Scientist: The target is a bacterial nuclear transport factor 2 family protein: MSIPDTKQLLHWADQYVALWNSGDKEAWSANWRAVAPGDFRMLDPVGTPEKQGFEHCALDSWDLFQPTVRFRIQPGTLFVCGNEVAWVMENHFTDNGVEGNVVSIETYRFEADGSVVIRTYYRVPDHQDGAMGEIFQTYLP

The starting design is a 67-residue minibinder: MSPAERAAEELREMMDEAPNPTSRDIFEFQLYLAAVERAFGDETEHPLLQRARRRFEEAVRKVKESR

Computed backbone of the complex, before any changes:
Amino acid sequence: MSIPDTKQLLHWADQYVALWNSGDKEAWSANWRAVAPGDFRMLDPVGTPEKQGFEHCALDSWDLFQPTVRFRIQPGTLFVCGNEVAWVMENHFTDNGVEGNVVSIETYRFEADGSVVIRTYYRVPDHQDGAMGEIFQTYLP
Amino acid sequence: MSPAERAAEELREMMDEAPNPTSRDIFEFQLYLAAVERAFGDETEHPLLQRARRRFEEAVRKVKESR
């Protein structure tokens, strides 16, 4: 096996969004496996225990979020640098008629053995009260 | 109780107050759990942390089952 080249990674990124939004789980999964047929590891978000395997890293997310979330890579934020991809994703939620947008930074590192490491980043939630708020205060300078 | 222990219990209570969580709720709970995980540091088997993790997994299951 070899690391996917830039053309393959750009194609993968385009289809990742298009196939998620169209709801084609089989094609979305095949697009993933074309660039990463090996092991999956994911920190989602960073700071949590690592998820492992295609099912837990990708299919669980599909099952949980595809019905209510649509993706758009924020224009100008798709970067392919060697074996790594980074983007800013707009995650457009529609839950019970309530619409929202959560922005994430996502990075992907592809390896020659067909594996991938996925890392996701989100803003600290707006939660100022109680013990949770106390913990988030330790994040601030 | 330590700040980490109080936060784990607070998170569990927040999840209990959302018996029919949305996917947006799960995103937020996941971020809160990450902060709680970090606050426990090496105490990865602390009973209150384990309880919060289990409750989070139940919330995820609930969303999937509602589909």

Where do they meet?

Colleague: The binder's second helix runs from target Phe65, Phe93 and Asp95 past Pro45 and Tyr122 to Phe136 and Tyr139. Its first helix lies against target Ala131, Met132, Glu134 and Ile135, and its third reaches target Leu64. These structures and binding effects are model predictions, so experiments might show something different.

Scientist: Does the P3V variant bind less or more avidly than the starting design?

Colleague: More avidly, by prediction. In the binder's first helix, Pro3 only grazes target Ala131 and Ile135. Valine rests against Ala131 and Glu134, and binder Arg6 gains contact with Ala131 too. Replacing the rigid proline may let this end of the helix settle closer. P3V is carried forward in the incumbent, our best design so far.

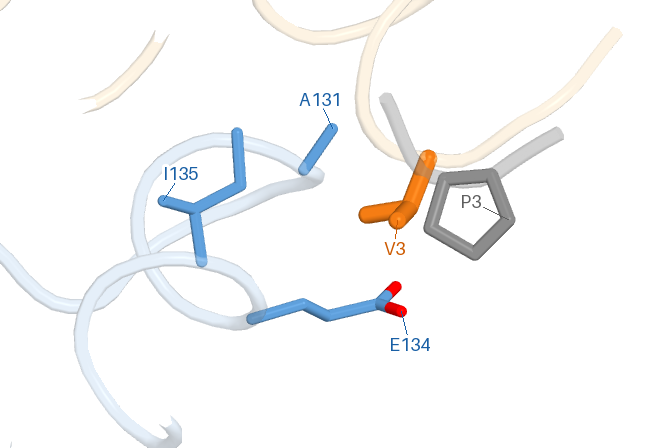
P3V beside target Ala131, Glu134 and Ile135, with the old side chain gray, the new one orange and target residues blue. In every panel, a dashed line is a polar contact in that particular model; a bond that most other predictions lack is treated as absent in the text.

Scientist: I'm deciding whether to order E10N. Does it bind better or worse than the incumbent?

Colleague: Worse; predicted binding drops. Binder Glu10, also in the first helix, touches target Gly130 and hydrogen-bonds to the backbone of Ala131 and Met132. A target helix begins there, and such exposed amides generally suit a negative charge. Asparagine, shorter and neutral, loses those bonds and only brushes the area.

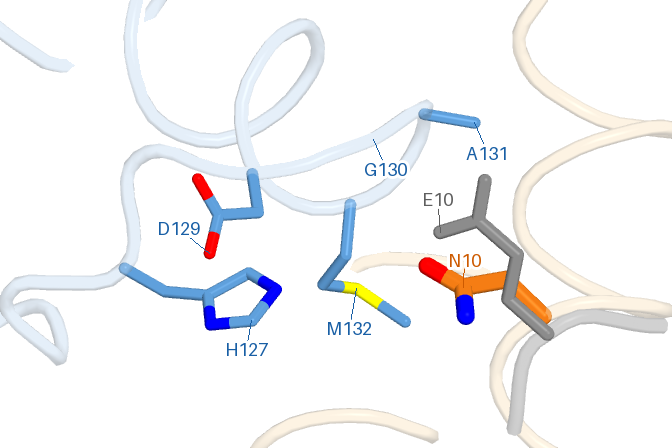
E10N near target Asp129, Gly130, Ala131 and Met132.

Scientist: Predict the direction in which A7M shifts affinity.

Colleague: Downward; affinity likely drops sharply. Binder Ala7 fits against target Ala131, Met132 and Ile135. Methionine reaches Phe136 and Tyr139 instead, while binder Val3 and Arg6 lose contact with target Ala131. The extra bulk seems to push the first helix out of position.

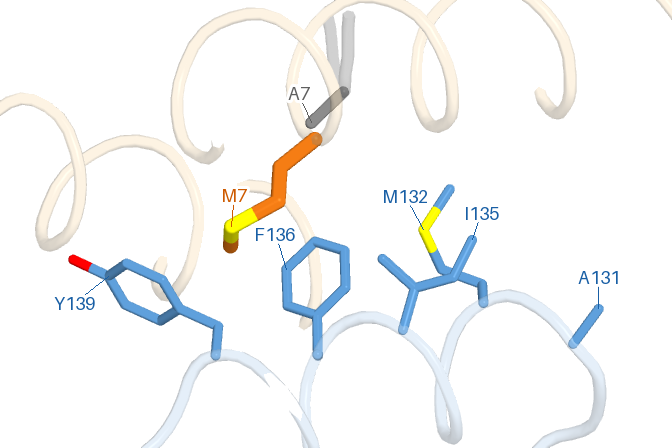
A7M among target Ala131, Met132, Ile135, Phe136 and Tyr139.

Scientist: How's binding affected by E10M?

Colleague: Very negatively, in the model. Methionine lies against target Met132 and Ile135 but gives up glutamate's backbone hydrogen bonds, and binder Val3, Arg6 and Ala7 all lose contacts. Hydrophobic packing appears a poor substitute for that polar anchor.

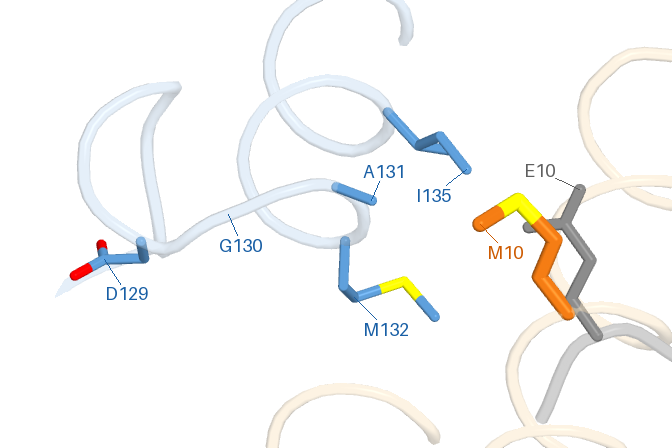
E10M beside target Gly130, Ala131, Met132 and Ile135.

Scientist: What's the binding verdict on E10R?

Colleague: Unfavorable: weaker predicted binding. Arginine forms a salt bridge with target Asp129, but the bonds to the Ala131 and Met132 backbone disappear, and binder Arg6 and Ala7 lose some packing. The new charge pair apparently cannot repay those losses.

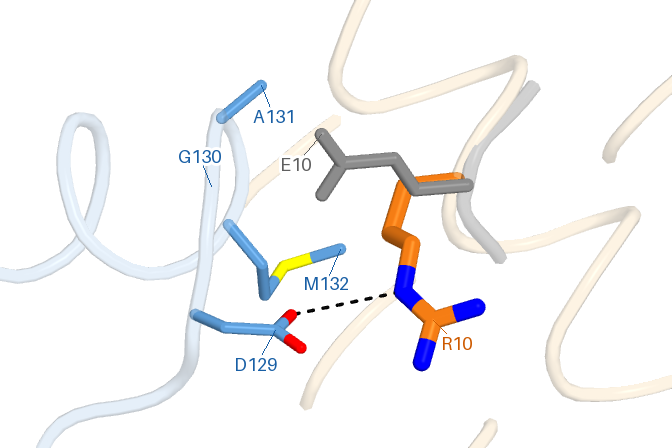
E10R near target Asp129, Gly130, Ala131 and Met132.

Scientist: Would L31V help or hurt the interaction?

Colleague: Neither, really, as modelled. Leu31, midway along the binder's second helix, touches target Tyr122 and Pro125. Valine keeps Tyr122 and trades Pro125 for Pro45 and Phe136, with mixed gains and losses elsewhere. A smaller hydrophobic side chain seems adequate, but the incumbent keeps leucine.

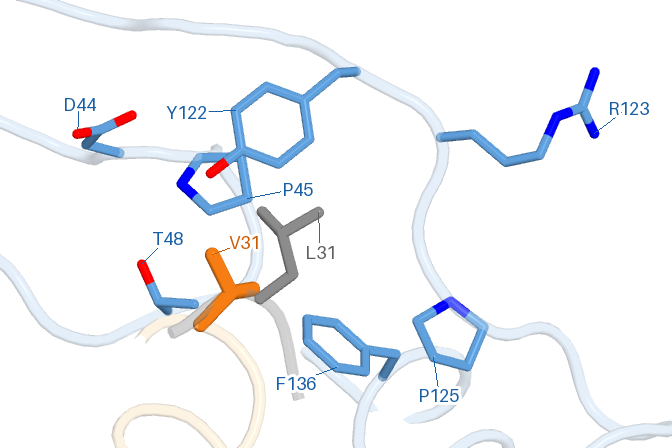
L31V among target Pro45, Tyr122, Pro125 and Phe136.

Scientist: Does T22R bind less or more avidly than the incumbent?

Colleague: Less avidly, the model predicts. Binder Thr22 sits in the loop just before the second helix, against target Asp95. Arginine also touches Asp95 but forms no salt bridge despite its opposite charge. The contacts don't explain the drop.

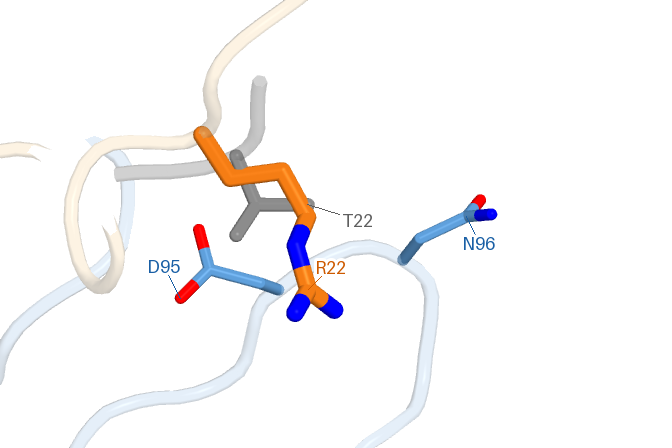
T22R beside target Asp95 and Asn96.

Scientist: If I order A39G, should I expect better or worse binding?

Colleague: Far worse; predicted binding falls steeply. Ala39, late in the binder's second helix, rests on target Ile135. The glycine variant cannot be placed reliably on the target, so its contacts are unknown. Losing the methyl group may both remove packing and loosen the helix.

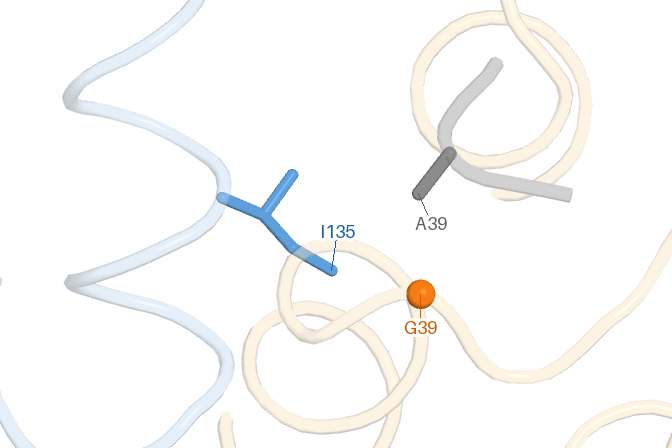
A39G laid onto the earlier design's pose, beside target Ile135.

Scientist: Which way does L31G shift affinity?

Colleague: Downward; affinity likely drops. Leucine's contacts with target Tyr122 and Pro125 go, and glycine makes no lasting replacement. Binder Gln30 also loses its hydrogen bond to the backbone of target Asp44. Since valine is tolerated, this position probably needs some hydrophobic bulk without demanding one exact shape.

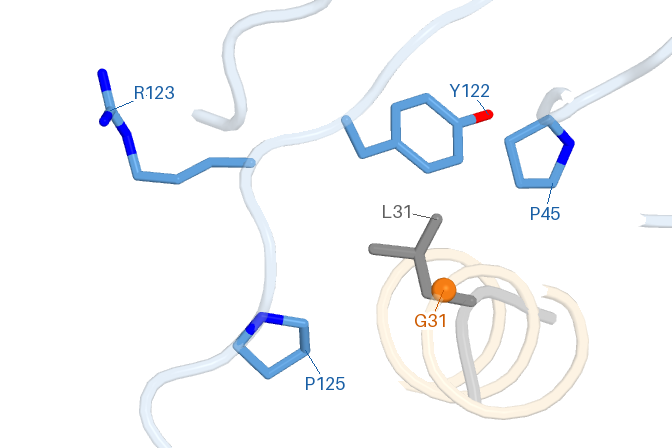
L31G near target Pro45, Tyr122 and Pro125.

Scientist: How does E10L affect binding?

Colleague: Negatively, by a large predicted margin. Leucine touches target Ala131, Met132 and Ile135 but cannot make glutamate's hydrogen bonds. Binder Val3 moves from target Ala131 and Glu134 to Tyr139, suggesting that the first helix slips without its anchor.

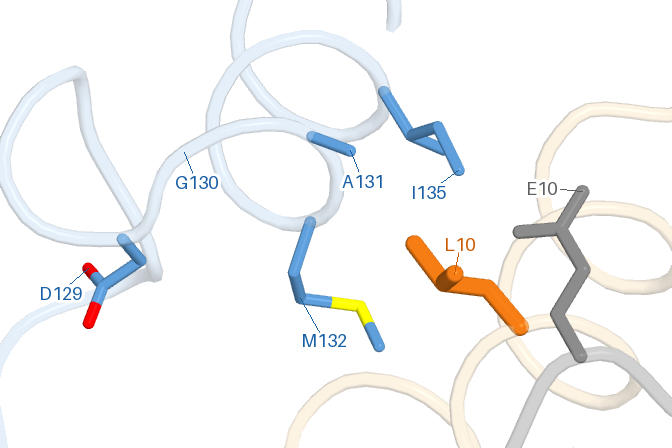
E10L beside target Gly130, Ala131, Met132 and Ile135.

Scientist: What's the verdict on I26G?

Colleague: Unfavorable: much weaker computed binding. Ile26, in the binder's second helix, only skims target Leu64, and glycine only skims Phe65. Elsewhere, binder Ser23 leaves target Phe65 and binder Gln30 loses its bond to target Asp44. So light a direct contact hardly explains the size of the drop; glycine may destabilize the helix.

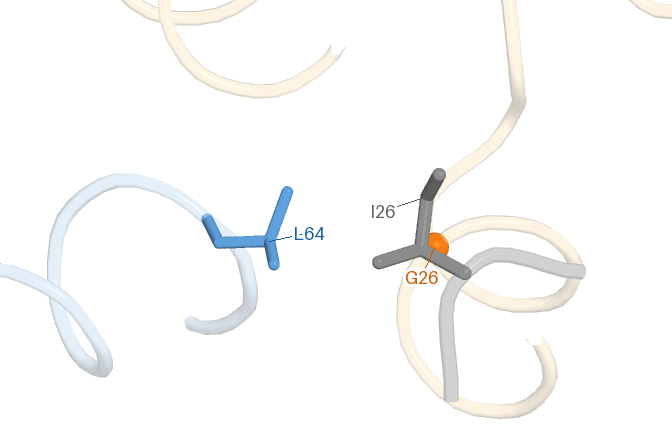
I26G beside target Leu64.

Scientist: Would E10I help or hurt?

Colleague: Hurt, and badly, by prediction. The model finds no dependable arrangement for this complex, so there are no new contacts to read. Isoleucine's side chain cannot hydrogen-bond to target Ala131 and Met132 as glutamate does, which is a plausible cause.

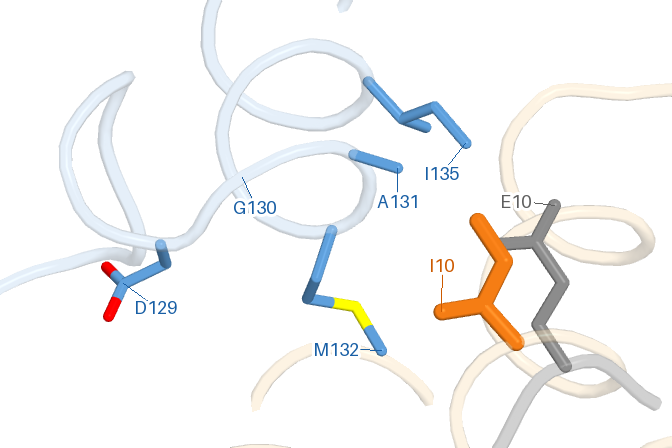
E10I near target Gly130, Ala131, Met132 and Ile135.

Scientist: Does the A34L variant bind less or more avidly than the incumbent?

Colleague: Less avidly, as computed. Ala34, in the binder's second helix, sits against target Pro45, whereas leucine meets Thr48. Binder Arg38 gains a bond to target Gly47, but binder Gln30 and Glu37 lose their respective contacts with target Asp44 and Pro49. A larger side chain seems to disturb the fit along this target loop.

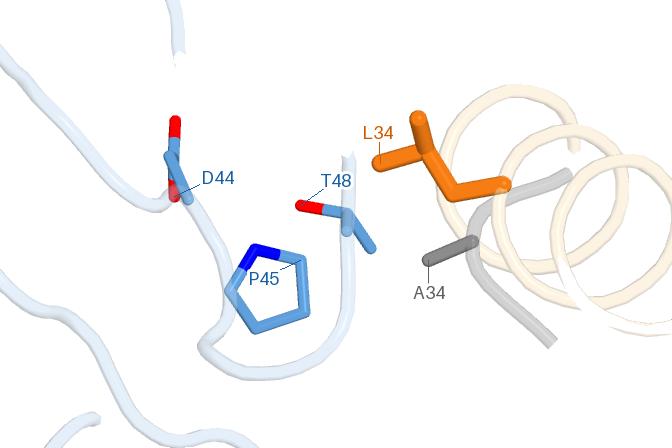
A34L beside target Asp44, Pro45 and Thr48.

Scientist: I'm considering ordering T22I. Does it bind better or worse?

Colleague: Much worse; expected binding drops heavily. Threonine rests against target Asp95, while the isoleucine variant has no trustworthy placement. Isoleucine keeps threonine's branching but is larger and lacks its hydroxyl. Taken with arginine's result, that suggests this binder loop prefers a small polar residue.

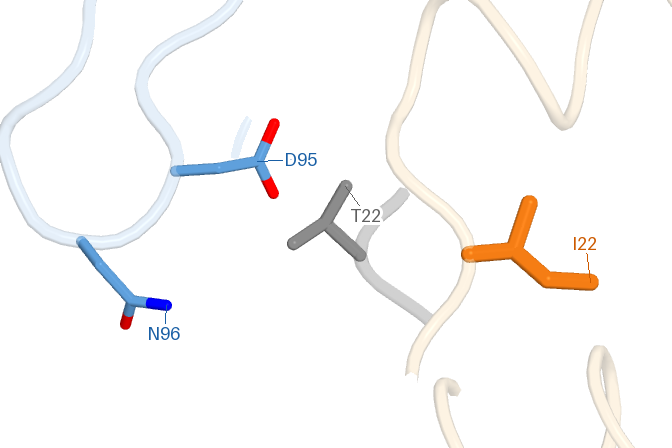
T22I laid onto the earlier design's pose, near target Asp95 and Asn96.

Scientist: Predict which way Y32Q moves affinity.

Colleague: Neither direction; affinity is likely unchanged. Tyr32, in the binder's second helix, contacts target Pro125, Met132 and Phe136. Glutamine retains only Met132, so the ring's other contacts seem to add little. Tyrosine stays in the incumbent.

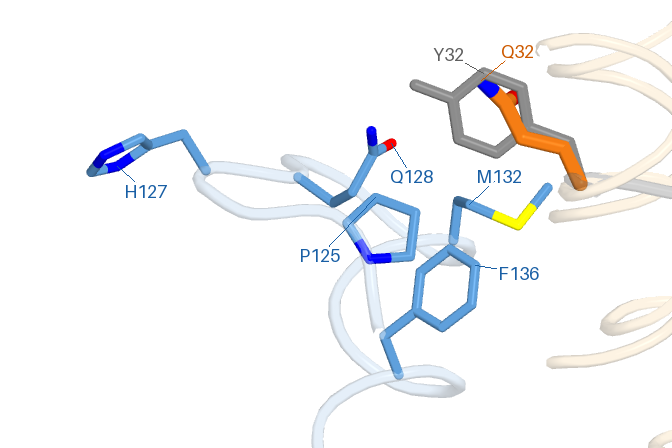
Y32Q among target Pro125, Met132 and Phe136.

Scientist: How's binding affected by Y32K?

Colleague: It isn't, really, in the prediction. Lysine keeps target Pro125 and Met132 but loses Phe136, and contacts elsewhere shift both ways. Its long hydrocarbon stem probably stands in for part of the ring. The mutation is not kept.

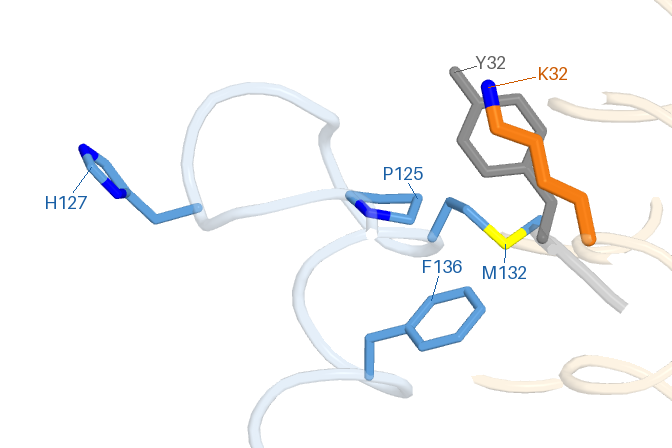
Y32K beside target Pro125, His127, Met132 and Phe136.

Scientist: What's the binding verdict on A35F?

Colleague: Favorable: much stronger predicted binding. Ala35, in the binder's second helix, touches only target Phe136. Phenylalanine reaches Pro45, Ile135 and Tyr139 as well, apparently filling a hydrophobic hollow that alanine leaves open. Binder Tyr32 and Arg38 gain hydrogen bonds to target His127 and the Gly47 backbone, respectively, though some contacts go, including binder Gln30's bond to target Asp44. A35F joins P3V in the incumbent.

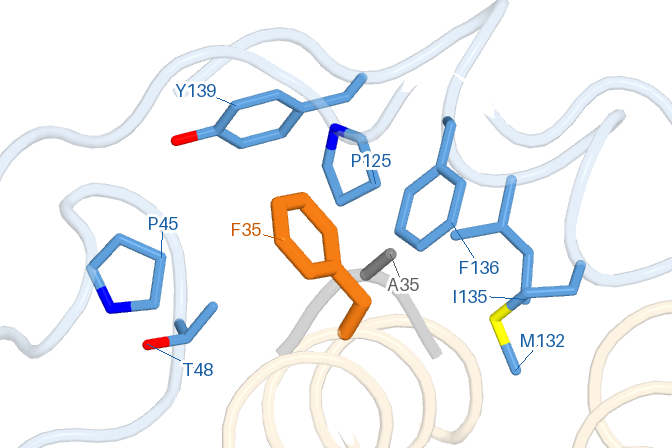
A35F among target Pro45, Ile135, Phe136 and Tyr139.

Scientist: Would E10T help or hurt this new incumbent?

Colleague: Hurt, with a large predicted loss. Threonine touches target Ala131, Met132 and Ile135 without keeping the backbone hydrogen bonds, and binder Val3 and Arg6 come away from Ala131. Its short, neutral side chain apparently cannot replace glutamate, even with binder Phe35 present.

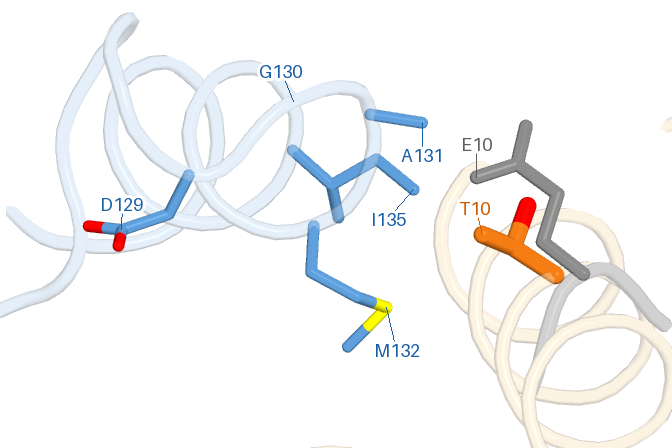
E10T near target Gly130, Ala131, Met132 and Ile135.

Scientist: Does Y32R bind less or more avidly than the incumbent?

Colleague: About equally avidly, by prediction. Arginine keeps target Met132 and Phe136, loses Pro125, and exchanges tyrosine's hydrogen bond to His127 for one to Gln128. The trade appears even, so the incumbent stands.

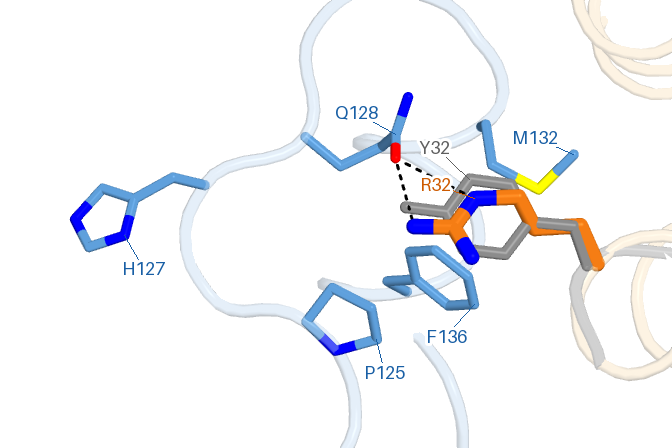
Y32R beside target Pro125, His127, Gln128, Met132 and Phe136.

Scientist: Which design comes out best overall?

Colleague: P3V/A35F, which has a confidently modelled interface and is predicted to bind far better than the start. Its sequence is: MSVAERAAEELREMMDEAPNPTSRDIFEFQLYLAFVERAFGDETEHPLLQRARRRFEEAVRKVKESR

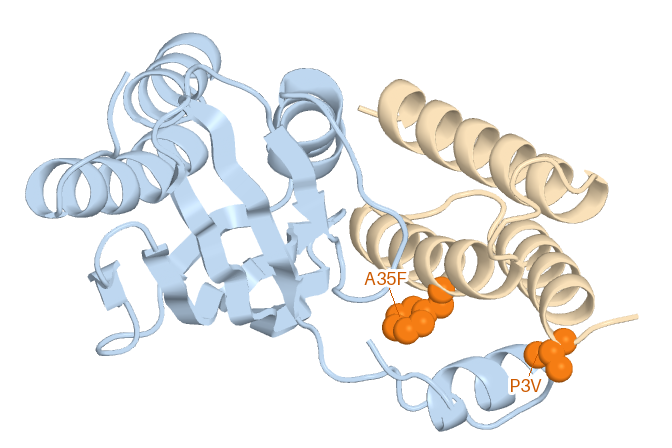
The whole final complex, with the target pale blue, the binder pale orange and the P3V/A35F side chains as orange spheres.

Scientist: What does this target want from a binder?

Colleague: The predictions favor phenylalanine at binder position 35, in the hollow lined by target Pro45, Ile135, Phe136 and Tyr139, and glutamate at binder position 10, bonded to the backbone of target Ala131 and Met132. Around those anchors, they favor a binder with valine over proline at 3, threonine at 22, isoleucine at 26, leucine or valine at 31, and alanine at the close approaches of 7, 34 and 39. Binder position 32 is permissive, accepting several long side chains that all keep contact with target Met132.

They disfavor added bulk at binder positions 7, 22 and 34, glycine at 26, 31 and 39, and trading binder Glu10's hydrogen bonds for hydrophobic contact or a salt bridge.